# Edits to a minibinder against a Nocardia crassostreae NAD(P)-dependent oxidoreductase

Target sequence: MSKIGFVGLGIMGGPMAGHLVKAGHEVTGFDLNTPNLEKLKAAGGSTAGSAAEAVRDKDIVITMLPQDEHVEAVFADVLEHAAPGTLYIDFSTITPKTARWTATEGAKKNLRVLDAPVSGG

Starting binder sequence: DSEFFTFRIPGVTFFLKFEEDEEHNLLRVDISYKADPDNERDIKALALALVLLMLIYVEMNSPPPSLSELRRRRRRLRRAFRRAFQ

Predicted structure:
Amino acid sequence: MSKIGFVGLGIMGGPMAGHLVKAGHEVTGFDLNTPNLEKLKAAGGSTAGSAAEAVRDKDIVITMLPQDEHVEAVFADVLEHAAPGTLYIDFSTITPKTARWTATEGAKKNLRVLDAPVSGG
Amino acid sequence: DSEFFTFRIPGVTFFLKFEEDEEHNLLRVDISYKADPDNERDIKALALALVLLMLIYVEMNSPPPSLSELRRRRRRLRRAFRRAFQ
Repeated sequence: MSKIGFVGLGIMGGPMAGHLVKAGHEVTGFDLNTPNLEKLKAAGGSTAGSAAEAVRDKDIVITMLPQDEHVEAVFADVLEHAAPGTLYIDFSTITPKTARWTATEGAKKNLRVLDAPVSGG
Repeated sequence: DSEFFTFRIPGVTFFLKFEEDEEHNLLRVDISYKADPDNERDIKALALALVLLMLIYVEMNSPPPSLSELRRRRRRLRRAFRRAFQ
């Protein structure tokens, strides 16, 4: 069981967060879309009012976001608010440049970074 | 020796490519999939598969001190993922 901050609860992230709740993890989610937050609450998860709140004091932080700039904005909150030793995992479709930036900056804050970009067609 | 592999579950085909960047202490797993975007069940199956991959990775994860360690973890992760979705 882990404390998980999950930012991005869209078509893919919402079901992913729901599966993590069902697996017995403590999931705190954030998304700009209120219906997405309500779905997570209905599944037994908790919701945050901001990305910063979602990522604070977690074992694992997960992002599933549309583009590089969204990941960059959320990762700034991760760098500021995540506890040392936090595992950061990004499933967003981002460029290697952004992924390398998160790894480089995360290392300065004793974060572990996994980049797992997902794309489809 | 291939850095990637393909596998299937009902409605979804996955293509995984493992990449290592020792200079940045980064392990990247490129996940490509083919699924019907209008089929909600297939999208939910994809989401479950991604969660299982993450859980396997987290369970196997430790700080990677060297390139050989990164390559070893990549092989273990590939095997564990393949077993989970056989």

All structures and binding outcomes described here came from computational prediction rather than measurement.

## Trial 1: Arg28Tyr

Carrying Arg28Tyr, the binder was predicted to be weaker than the starting design, which remained the baseline. On the binder's third strand, Arg28 had formed a salt bridge with target Asp115, hydrogen-bonded to the Ile94 backbone and rested against Pro96 and Pro117. The variant could not be placed reliably, perhaps because tyrosine cannot replace that charge pairing.

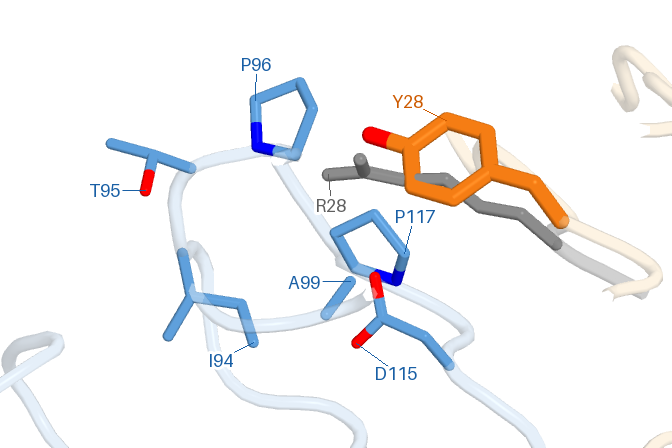
Arg28Tyr, with the old side chain in gray, the new one in orange and target residues, including Ile94, Pro96, Asp115 and Pro117, in blue. Here and below, any dashes link polar atoms that lie close in one sampled model; only those that persist from model to model count as bonds in the text.

## Trial 2: His24Tyr

Following His24Tyr, the binder was expected to bind about as tightly as the baseline, and the edit was not kept. Either ring at this loop position lay against target Arg100. A new backbone hydrogen bond from binder Asn61 to target Arg112 brought no evident benefit.

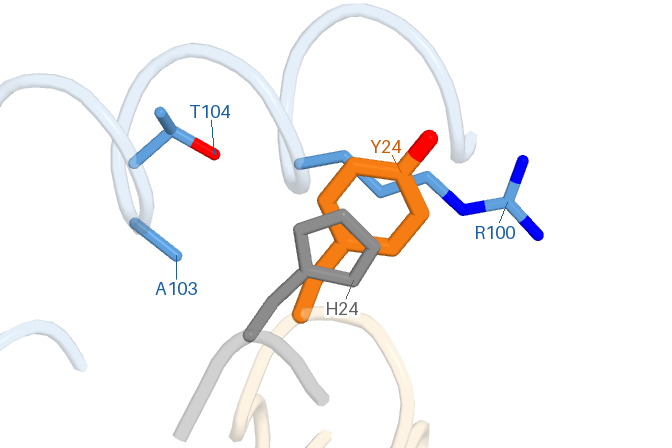
His24Tyr beside target Arg100, Ala103 and Thr104.

## Trial 3: Tyr33Leu

Tyr33Leu in the binder weakened predicted binding. Tyr33, on the third strand, had covered target Val118, Ser119 and Gly120 while pairing with the Ser119 backbone. Leucine gave no dependable pose, suggesting that a flat ring suited this stretch better than a branched side chain.

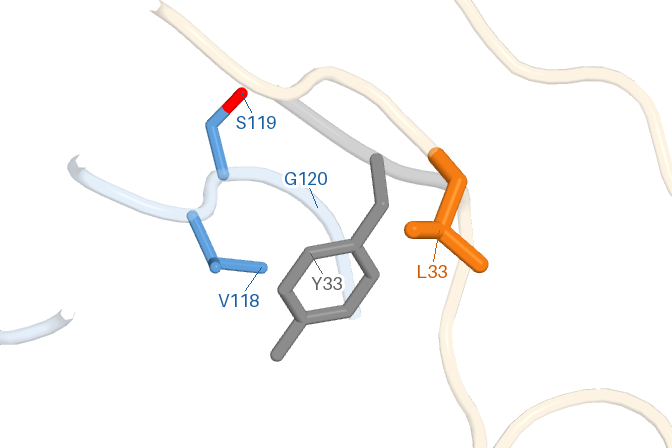
Tyr33Leu with target Val118, Ser119 and Gly120.

## Trial 4: His24Arg

Predicted affinity for His24Arg was compromised, and the binder's placement became uncertain. Histidine and tyrosine had both been accommodated against target Arg100, so repulsion between two arginines was a plausible cause.

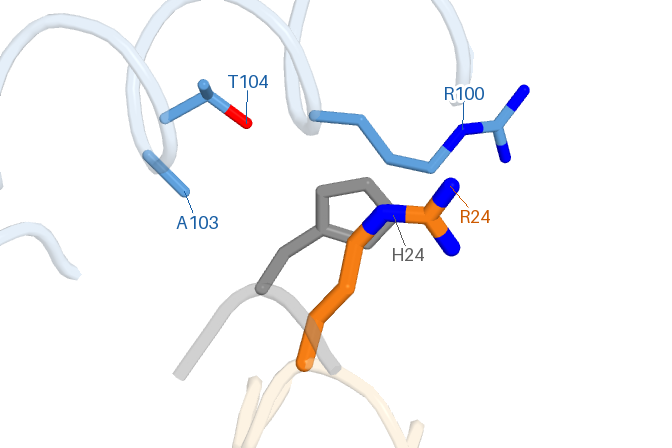
His24Arg near target Arg100, Ala103 and Thr104.

## Trial 5: Tyr57Phe

Carrying Tyr57Phe, the binder was predicted to be stronger and became the baseline. Both rings at this position in the first helix contacted target Leu114. Removing a hydroxyl may have suited that nonpolar neighbor, although the unchanged contact did not itself explain the gain.

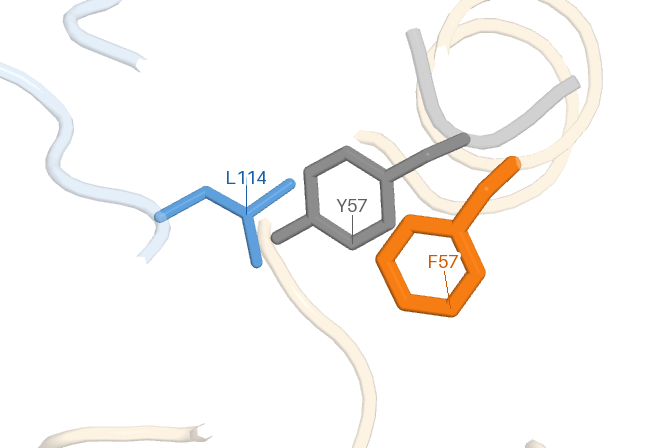
Tyr57Phe beside target Leu114.

## Trial 6: Val51Met

Following Val51Met, the binder was expected to bind less tightly than the Phe57 baseline. Valine in the first helix had touched target Met16 and Leu20, whereas methionine retained only Leu20. The longer side chain apparently fitted this space less well.

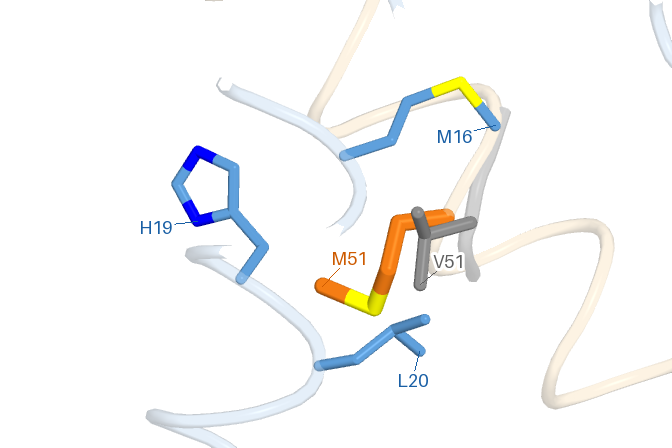
Val51Met with target Met16, His19 and Leu20.

## Trial 7: Ala47Tyr

Ala47Tyr in the binder's first helix weakened computed binding. Alanine had sat against target Pro15 and Met16; tyrosine contacted Ile11, Met12 and Pro15 and hydrogen-bonded to the Ile11 backbone. However, binder Lys44 and Leu48 lost their contacts with target His19, and binder Val51 lost target Met16. The bulky ring may have displaced the helix.

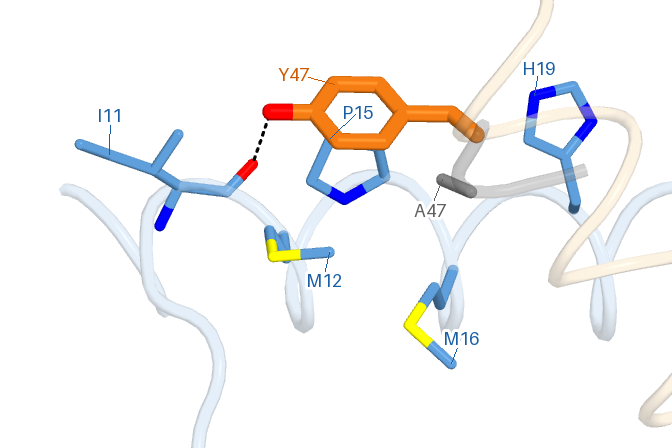
Ala47Tyr among target Ile11, Met12, Pro15, Met16 and His19.

## Trial 8: Leu26Asn

Modelled affinity for Leu26Asn was reduced. Leucine on the third strand had nestled against target Ala99, Arg100 and Ala103, while asparagine only grazed Ala103 and Val113. New contacts elsewhere, including a hydrogen bond from binder His24 to target Thr104, apparently did not offset the lost nonpolar packing.

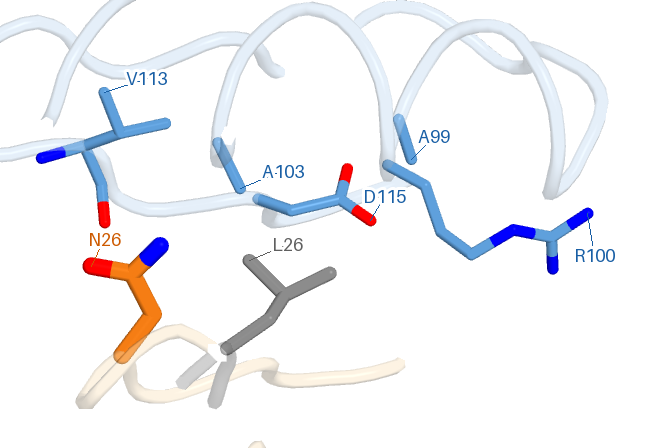
Leu26Asn with target Ala99, Arg100, Ala103 and Val113.

## Trial 9: Leu50Phe

Carrying Leu50Phe, the binder was predicted to be far weaker than the baseline. Leu50 in the first helix had bridged target Met16 and Val118. No reliable complex emerged with phenylalanine, whose larger, rigid ring may have crowded this site.

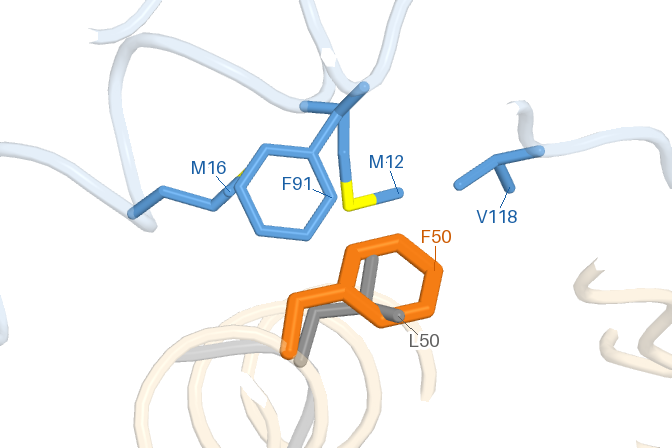
Leu50Phe among target Met12, Met16, Phe91 and Val118.

## Trial 10: Met54Asp

Following Met54Asp, the binder was expected to bind less tightly. Methionine had reached from the first helix to target Ile62, Ile89 and Phe91. The variant lacked a well-defined pose, consistent with the cost of burying a short, charged side chain against hydrophobic strands.

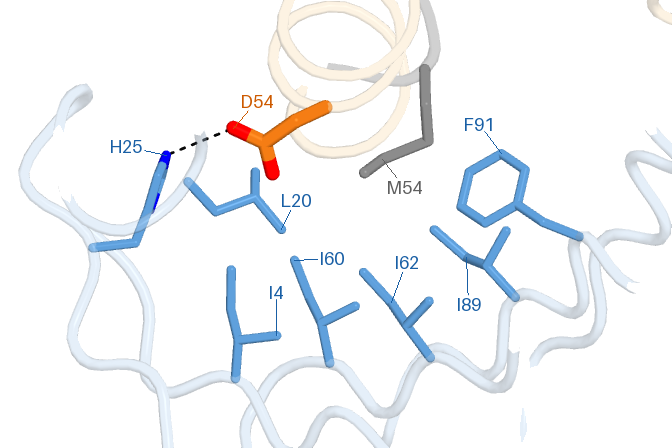
Met54Asp with target Ile62, Ile89 and Phe91.

## Trial 11: Val58Ile

Val58Ile in the binder weakened predicted binding. This first-helix position exchanged a contact with target Leu87 for one with Ile60. Both were nonpolar, so the contacts left the loss unexplained.

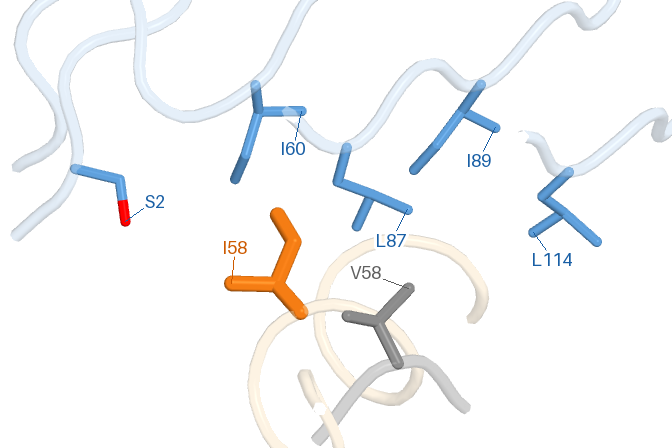
Val58Ile near target Ile60, Leu87 and Ile89.

## Trial 12: Leu50Met

Computed affinity for Leu50Met was compromised. Leucine's packing against target Met16 and Val118 gave way to an uncertain placement. Since methionine and phenylalanine are both hydrophobic, leucine's particular shape probably mattered here.

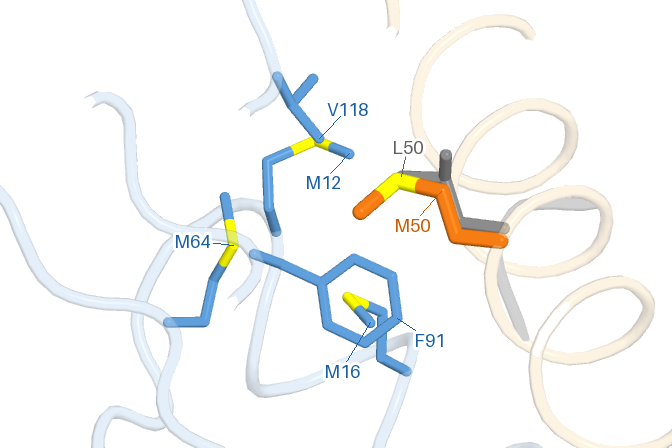
Leu50Met among target Met12, Met16, Phe91 and Val118.

## Trial 13: Tyr33Ser

Carrying Tyr33Ser, the binder was predicted to be weaker than the baseline. Serine preserved the backbone hydrogen bonds to target Ser119 and Gly121 but lost the ring's packing across Val118, Ser119 and Gly120. Together with Tyr33Leu, this suggested that the aromatic side chain contributed beyond strand pairing.

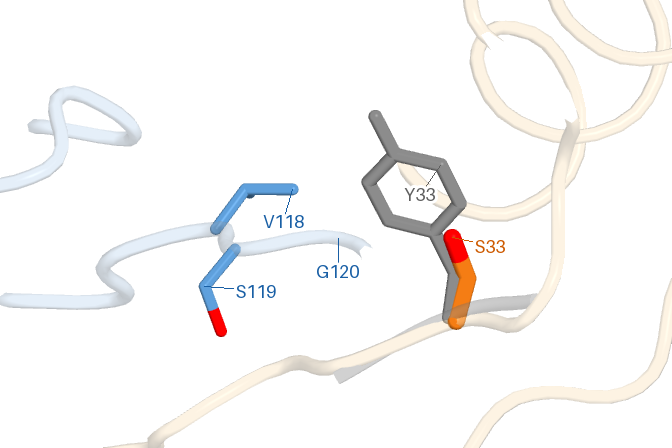
Tyr33Ser beside target Val118, Ser119 and Gly120.

## Trial 14: Arg28Glu

Following Arg28Glu, the binder was expected to hold the target less tightly, and no trustworthy pose was found. The edit replaced the salt-bridge partner of target Asp115 with a like charge. As neutral tyrosine had also fared worse, losing arginine's interactions may have mattered even without repulsion.

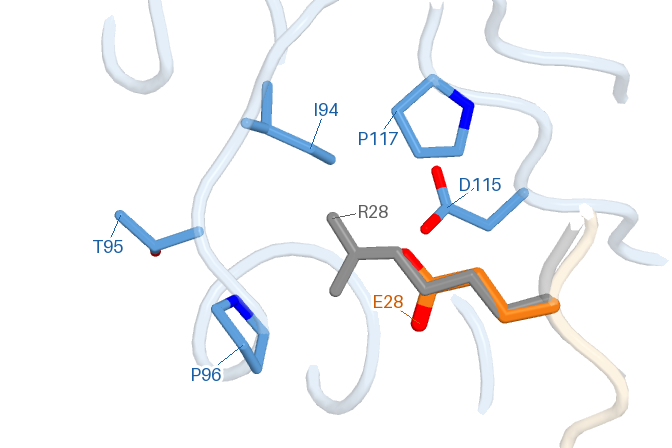
Arg28Glu with target Ile94, Pro96, Asp115 and Pro117.

## Trial 15: Asn39Leu

Asn39Leu in the binder greatly strengthened predicted binding and joined Tyr57Phe in the baseline. Neither residue at this loop position made a persistent target contact, but the pose shifted. Binder Tyr33 gained packing against target Gly121, binder Ala35 paired with that glycine's backbone, and binder Arg41 reached target Ile11. Binder Val29, Lys44 and Leu46 lost contacts with target Ala116, His19 and Met12, respectively. The benefit was probably indirect, perhaps arising from a changed loop conformation that reseated the following helix.

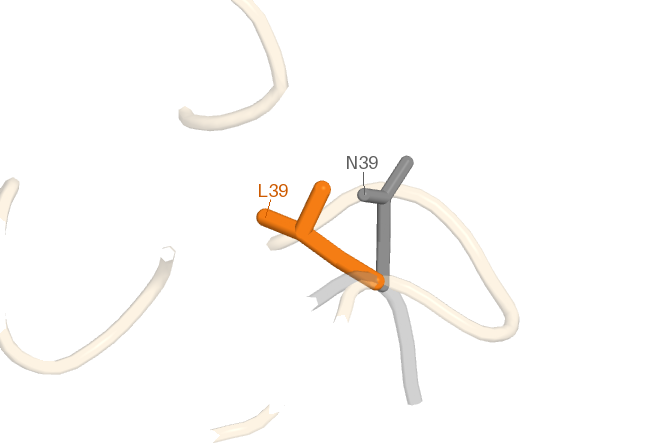
Asn39Leu, with the old binder overlaid on the new pose and no target residue near enough to draw.

## Trial 16: Leu53Phe

Predicted affinity for Leu53Phe fell below that of the new baseline. Both side chains reached from the first helix to target Leu20 and Ala23, and binder Arg28 and Pro63 gained contacts with target Pro96 and Arg112, respectively. These contacts did not account for the decline.

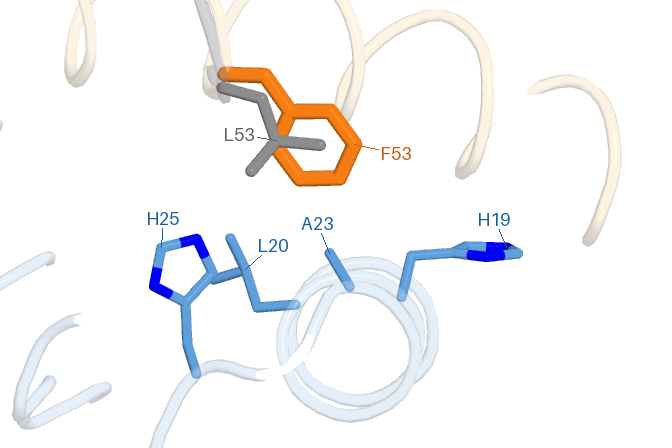
Leu53Phe near target His19, Leu20, Ala23 and His25.

## Trial 17: Lys34Glu

Carrying Lys34Glu, the binder was predicted to bind much like the baseline, which was retained. Either residue at this third-strand position only brushed target Gly121, probably leaving the charge reversal little to affect.

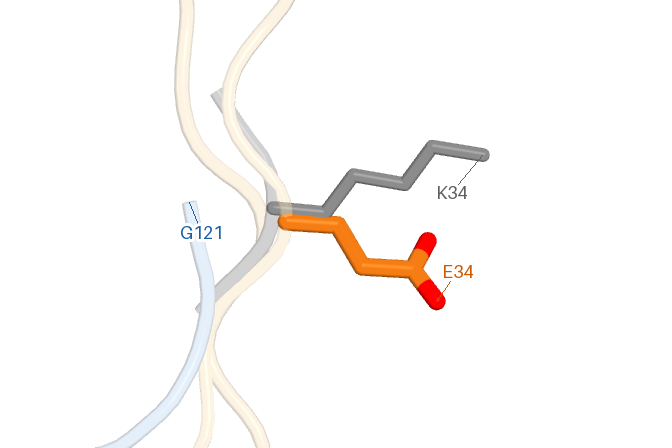
Lys34Glu beside target Gly121.

## Final design: Asn39Leu + Tyr57Phe

The best design carried Asn39Leu + Tyr57Phe and was predicted to bind far better than the start, with a confidently modelled interface.

Final binder sequence: DSEFFTFRIPGVTFFLKFEEDEEHNLLRVDISYKADPDLERDIKALALALVLLMLIFVEMNSPPPSLSELRRRRRRLRRAFRRAFQ

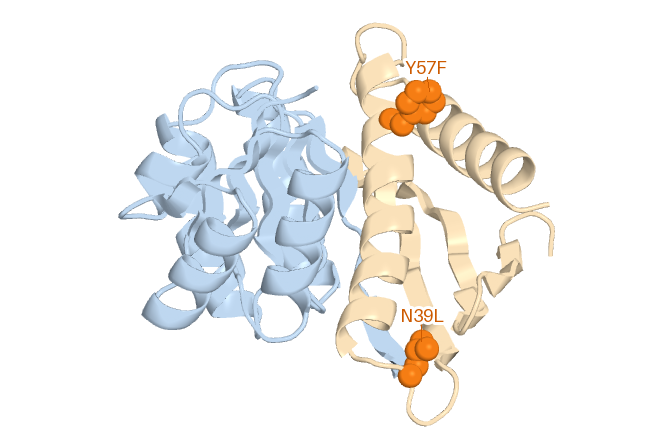
The final complex, with the target in pale blue, the binder in pale orange and the Leu39 and Phe57 side chains as orange spheres.

The predictions favored a binder strand paired along target Asp115 to Gly121 through the backbones of binder residues 27, 29, 31, 33 and 35. Its preferred side chains were nonpolar Leu26 against target Ala99 and Ala103, positive Arg28 at target Asp115, and aromatic Tyr33 over target Val118 to Gly121. Binder position 24 accepted histidine or tyrosine beside target Arg100, but arginine was disfavored.

They also favored a hydrophobic helix face. In the final pose, binder Leu48, Leu52, Leu53, Leu55, Ile56 and Met60 covered a target surface including Met16, Leu20, Ile60, Ile89 and Phe91, flanked by polar links from binder Asp42 and Glu59 to target His19 and Arg112. Binder Leu39 and Phe57 were retained although neither lay in that final interface.

The predictions argued against added bulk at binder positions 47, 51, 53 and 58, phenylalanine or methionine at 50, and aspartate at 54. Except at position 53, these preferences were established before the pose shifted and may not carry over. Overall, they favored preserving the strand's salt bridge and side-chain packing while meeting the target's hydrophobic surface with closely fitting aliphatic residues.